# A helical minibinder on the loops of a restriction endonuclease

The starting design was a 70-residue minibinder that laid two helices across a surface, made mostly of loops, on a restriction endonuclease from Nitrobacteraceae. All structures and binding changes described here were computed predictions, not experimental observations.

Target sequence: MKYGSIEYQYAAPIARSLVEDAEFRRWVLSKSKFSSSSDARILHKEMQAYRKNPTAEWWRFYFTEGCRCLGCSGKETDILAMFEDDGGSRRFAIHFEIKQPKDKFKADGVQARGYPLRAECWVDKPPPKVLPHHDASTGIFFSEGKRAEYAPHLDNFQTKITFEEIEREFPHLAEWAR

Starting binder: DELEEEYKEYSKALKSFLFGVSEVFMDVIKFLKKRSPKAAKEVEKAHYDFVDAIEFALEALEKYYLENSQ

On the binder's first helix, Lys15, Leu18 and Phe19 gathered around target Phe63, while Glu23 paired with target Arg68. On its second helix, Glu55 and Leu58 lay against target Phe61, and Asp52, Glu55 and Glu62 formed salt bridges with basic target side chains.

Each candidate was made from the running best, and its mutations were kept only if it ranked higher. Residues below belong to the binder unless assigned to the target.

## The flanks of the two helices

Carrying Ser22 to His and Tyr65 to Asn, the modelled complex appeared less stable than the starting one. Ser22 had only grazed target Arg68, and Tyr65 had rested on target Gly4. The candidate could not be placed reliably, so neither its contacts nor the mutation responsible could be identified.

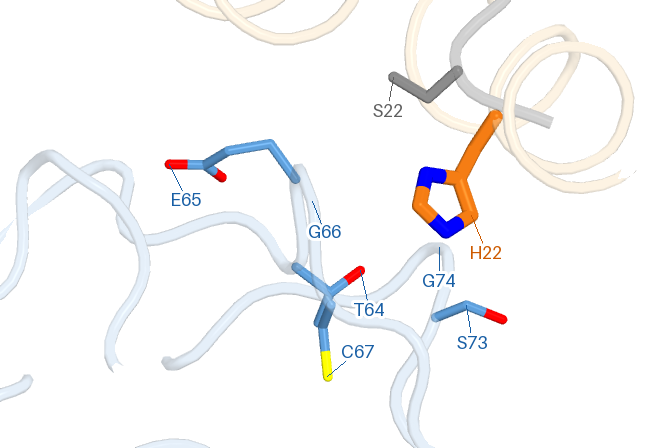
Ser22 to His near target Thr64, Glu65 and Ser73, with the old side chain gray, the new one orange and target residues blue. Throughout, dashed lines are the polar contacts of just the one model drawn; the discussion ignores those that don't recur across predictions.

Here Tyr48 to Val with Glu62 to Ile lowered predicted binding sharply. Tyr48 had lain against target Pro128, while Glu62 had touched target Tyr8 and paired with target Arg60. No dependable arrangement emerged. Losing the ring, the salt bridge or both may have outweighed any relief of the repulsion between Glu62 and target Glu57.

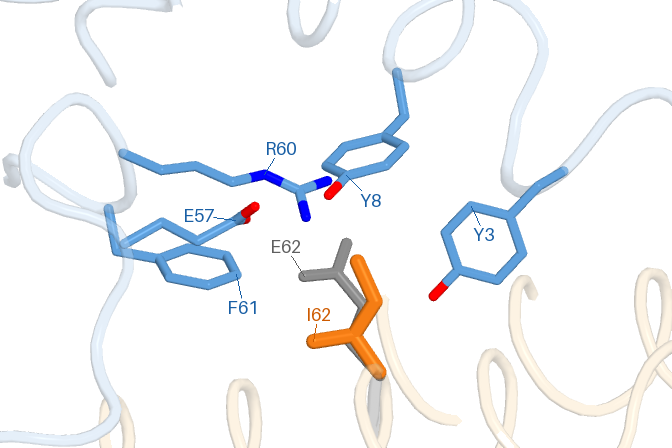
Glu62 to Ile beside target Tyr8, Glu57 and Arg60.

Mutations on both helices, Lys30 to Asp and Phe56 to Asn, strengthened predicted binding. Lys30 had lacked a steady partner, whereas Asp30 formed a salt bridge with target Arg68. Phe56 had leaned on target Asn53, and Asn56 made a hydrogen bond to it instead. Elsewhere, Tyr48 gained contact with target Lys52, and Tyr65 a hydrogen bond to target Ser5. Both new side chains plausibly suited their polar neighbors, though their contributions could not be separated. This candidate became the running best.

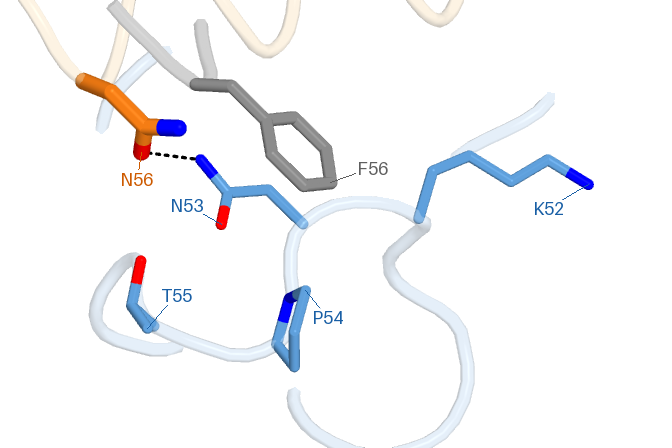
Phe56 to Asn beside target Lys52, Asn53, Pro54 and Thr55.

## Around target Phe61 and Phe63

When Asp52 to Lys and Leu58 to Phe were applied, association with the target was expected to weaken greatly. Asp52 had sat against target Lys52 and Asn53, and Leu58 against target Phe61. The new geometry was uncertain, leaving repulsion between lysines and crowding by the larger ring as possible explanations.

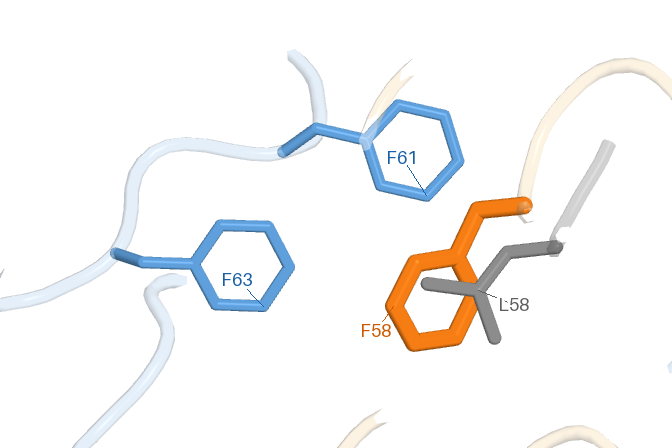
Leu58 to Phe with target Phe61 and Phe63.

When Leu18 to His and Glu55 to Leu were introduced, the computed complex was much weaker. His18 still touched target Phe63, as the leucine had. Leu55 lay against target Phe61 and Phe63, but could not replace the glutamate's salt bridges to target Arg51 and Lys129 or its hydrogen bond to target Asn53. That polar loss was a likely cost, even though Asp52 took up a pairing with target Lys129.

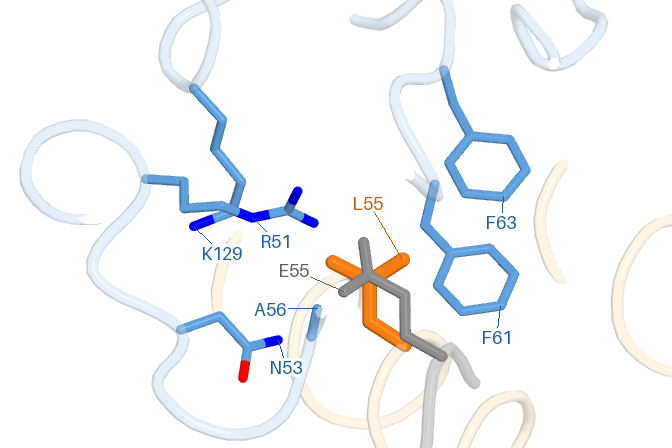
Glu55 to Leu among target Arg51, Asn53, Phe61, Phe63 and Lys129.

## Along the first helix

In terms of predicted binding, Tyr7 to Gln made the binder far inferior to the running best. The tyrosine had rested on target Ile6, while glutamine found no lasting contact. Tyr65 also lost its hold on target Ser5 and Ile6, and Leu66 left target Tyr8, suggesting that the ring helped seat both helices near the target's amino terminus.

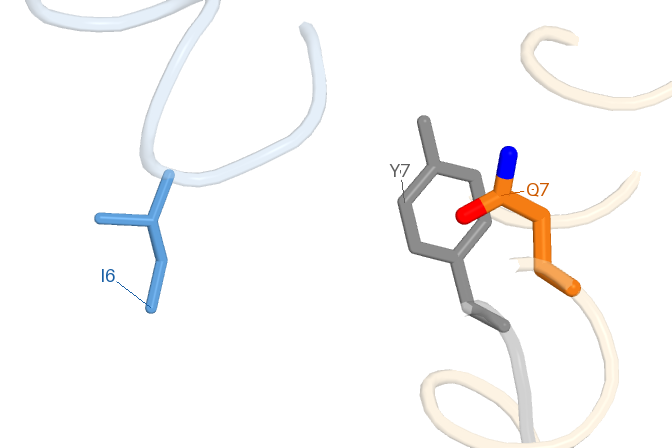
Tyr7 to Gln beside target Ile6.

With Phe19 to Ile, the modelled complex appeared far less stable than the running best. The phenyl ring had spanned target Phe63, Gly74 and Lys75. No trustworthy placement was found for the candidate, but a shorter, branched side chain probably could not cover the same surface despite being hydrophobic.

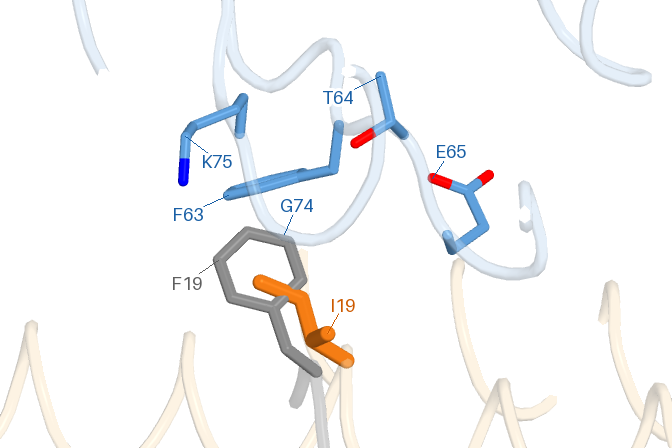
Phe19 to Ile near target Phe63, Gly74 and Lys75.

Here Glu4 to Asp lowered computed binding steeply. Glu4 had lain against target Ser5, and the position of its replacement could not be established. Because aspartate keeps the charge and is one methylene shorter, reach or helix stability may have mattered. The modest original contact did not explain so large an effect.

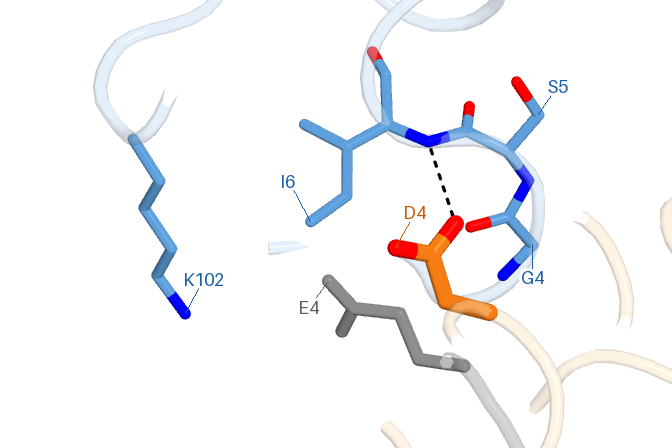
Glu4 to Asp near target Gly4, Ser5, Ile6 and Lys102.

## Beside target Thr55 and Ala56

A mutation on the second helix, Glu59 to Ile, strengthened predicted binding. Glu59 had touched only target Phe61 in the running best, whereas Ile59 also met target Thr55 and Ala56. Their methyl groups and the aromatic ring presumably offered better company for a hydrocarbon than for a carboxylate. Ile59 joined Asp30 and Asn56 in the new running best.

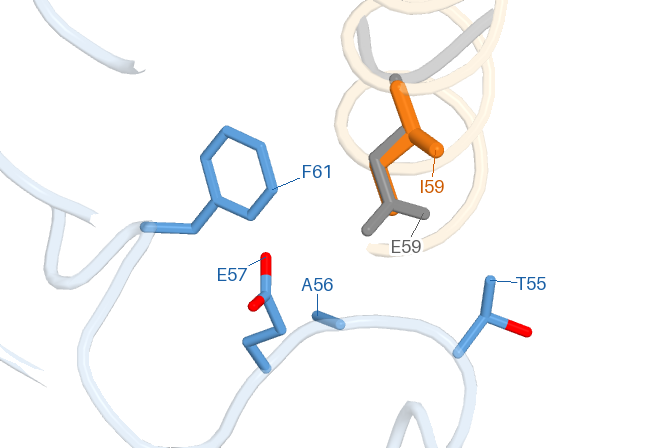
Glu59 to Ile with target Thr55, Ala56 and Phe61.

## Charged contacts across the interface

When Glu4 to Gln and Ser22 to Arg were applied, the binder's hold was expected to weaken markedly. Gln4 made a hydrogen bond to the backbone of target Ser5 but lacked the salt bridge that Glu4 now formed with target Lys102. Arg22 kept the serine's contact with target Glu65 and added hydrogen bonds to target Ser73 and the backbone of target Thr64 and Cys67. Meanwhile, Lys8 lost its hydrogen bond to target Ser5, and Glu23 its bond to target Ser73. The new bonds apparently did not repay those given up.

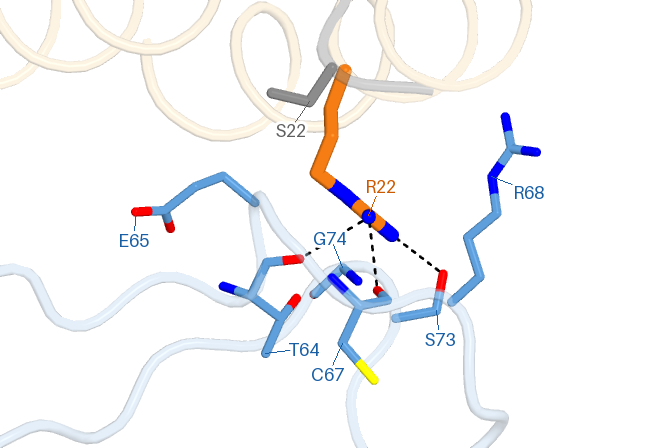
Ser22 to Arg among target Thr64, Glu65, Cys67 and Ser73.

When His47 to Leu and Glu55 to Asn were introduced, the predicted complex was far weaker. Leu47 scarcely reached target Glu65, on which the histidine had rested. Asn55 stayed against target Phe61 but lost the links to target Arg51, Asn53 and Lys129. This echoed the result with Leu55 and pointed to a need for the acid, although neither replacement was tested alone.

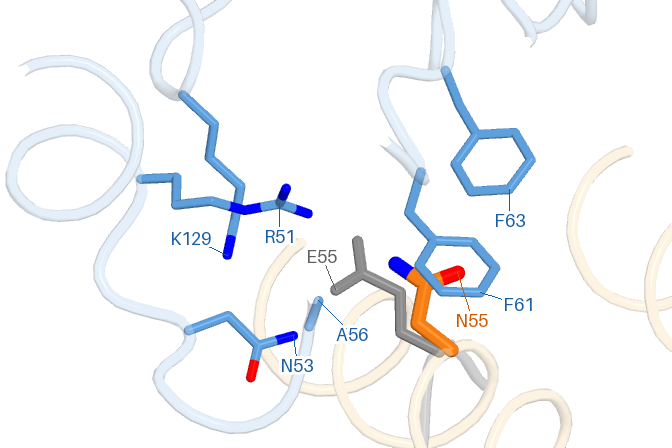
Glu55 to Asn among target Arg51, Asn53, Phe61 and Lys129.

For predicted binding, Glu4 to Asp, now made alongside Ile59, left the binder well below the running best. Asp4 merely brushed target Ser5 and Ile6 and made no salt bridge with target Lys102. The hydrogen bonds from Lys8 and Tyr65 to target Ser5 also disappeared, consistent with a shorter side chain loosening this end of the interface.

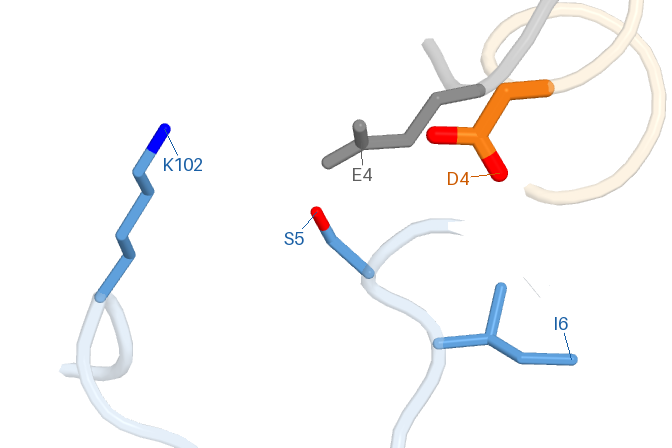
Glu4 to Asp with target Ser5, Ile6 and Lys102.

Carrying Glu62 to Tyr, the computed complex appeared much less stable than the running best. Tyrosine preserved the contact with target Tyr8 but gave up the salt bridge to target Arg60, and Glu4 came away from target Ser5 and Lys102. As the earlier isoleucine candidate had hinted, charge seemed more useful here than bulk.

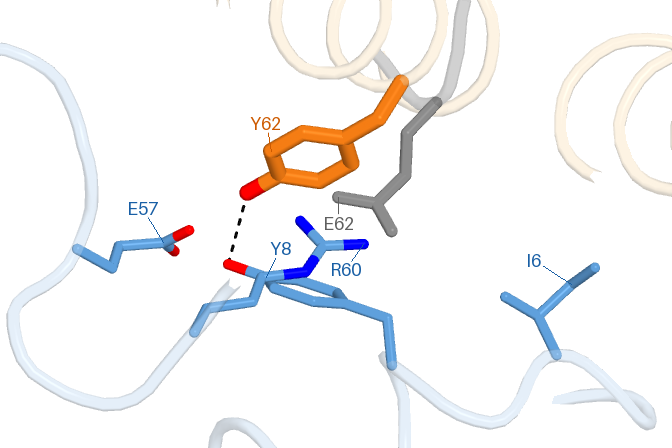
Glu62 to Tyr near target Tyr8, Glu57 and Arg60.

## The middle of the second helix

Here Val51 to Tyr with Asn56 to Leu lowered predicted binding. Tyr51 retained the valine's contact with target Glu65 and also reached target Phe63, but Ser22 and Lys15 lost their respective contacts with those residues, perhaps through crowding. Leu56 traded the hydrogen bond to target Asn53 for packing against target Thr55. Either mutation could have caused the decline.

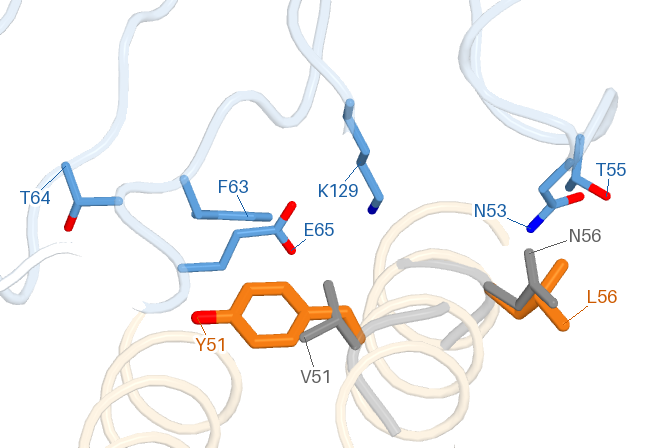
Val51 to Tyr and Asn56 to Leu with target Asn53, Thr55, Phe63 and Glu65.

A mutation to a smaller, neutral residue, Asp52 to Ser, left predicted binding about as it was. Both side chains rested on target Asn53, although Glu4 slipped off target Ser5 in the candidate. Asp52 had no salt bridge in the running best, which may explain why its charge was dispensable. The serine was not carried forward.

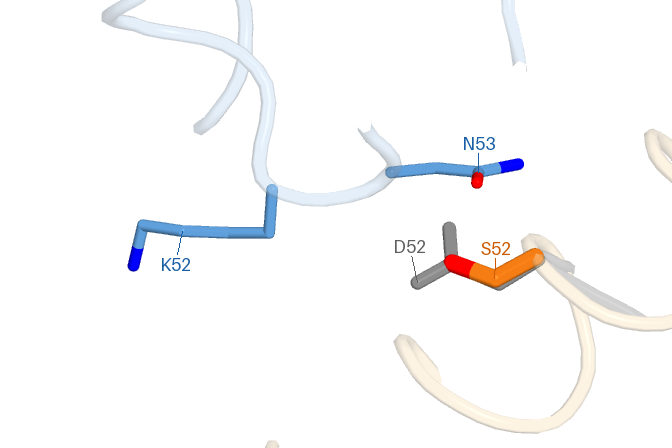
Asp52 to Ser beside target Lys52 and Asn53.

## Facing target Glu76, Lys102 and Asn53

When Lys15 to Tyr was applied, association was expected to weaken substantially. The lysine had lain on target Phe63 while forming a salt bridge with target Glu76. Tyrosine touched that glutamate and hydrogen-bonded to it but offered no opposite charge, and Glu23 lost its links to target Arg68 and Ser73. Lysine's nonpolar stem and charged tip seemed better matched to this site.

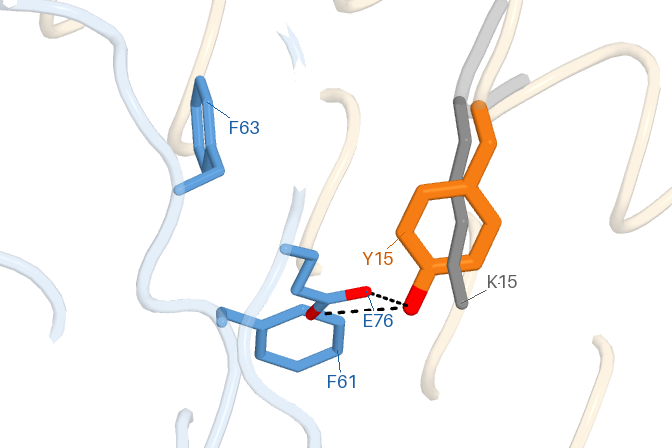
Lys15 to Tyr with target Phe61, Phe63 and Glu76.

When Glu4 to Asp and Asn56 to Arg were introduced, the modelled complex was much weaker. Asp4 lost the contacts with target Ser5 and Lys102. Arg56 only skimmed target Asn53, Pro54 and Thr55, without the asparagine's hydrogen bond. Since Asp4 alone had already been very costly, the arginine's share remained unclear.

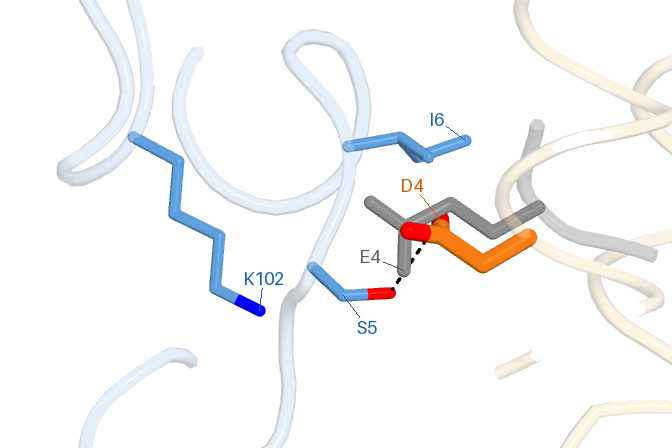
Glu4 to Asp beside target Ser5, Ile6 and Lys102.

## The interface as a whole

The best design overall carried Lys30 to Asp, Phe56 to Asn and Glu59 to Ile. Its predicted binding ranked far above that of the start, and its interface was modelled with confidence.

Final binder: DELEEEYKEYSKALKSFLFGVSEVFMDVIDFLKKRSPKAAKEVEKAHYDFVDAIENALIALEKYYLENSQ

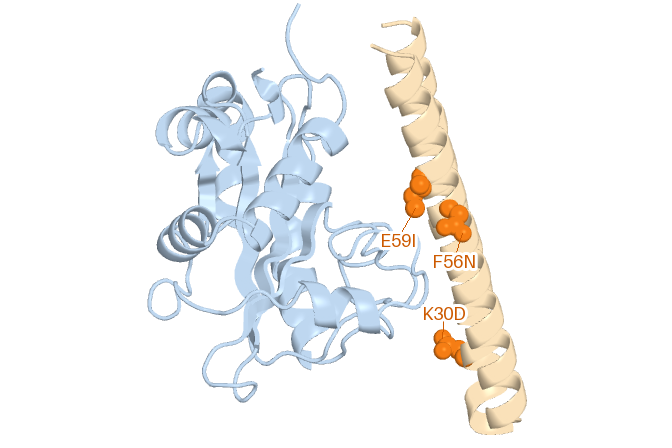
The final complex, with the target pale blue, the binder pale orange and side chains that differ from the start as orange spheres.

The predictions favored nonpolar contacts supported by well-placed charges. Aromatic rings suited binder positions 7 and 19, against target Ile6 and Phe63 respectively, and isoleucine suited position 59, beside target Ala56 and Phe61. The preferred charges were Glu4 facing target Lys102, Lys15 facing target Glu76, and Glu62 facing target Arg60. On the evidence of paired mutations, the predictions also favored Glu55 between target Arg51 and Lys129, an acid at position 30 for target Arg68, and a small amide at position 56 for target Asn53.

Binder position 52 tolerated serine. Elsewhere, the predictions argued against shortening Glu4, replacing the rings at positions 7 and 19, or exchanging an established salt bridge for extra bulk or hydrogen bonds.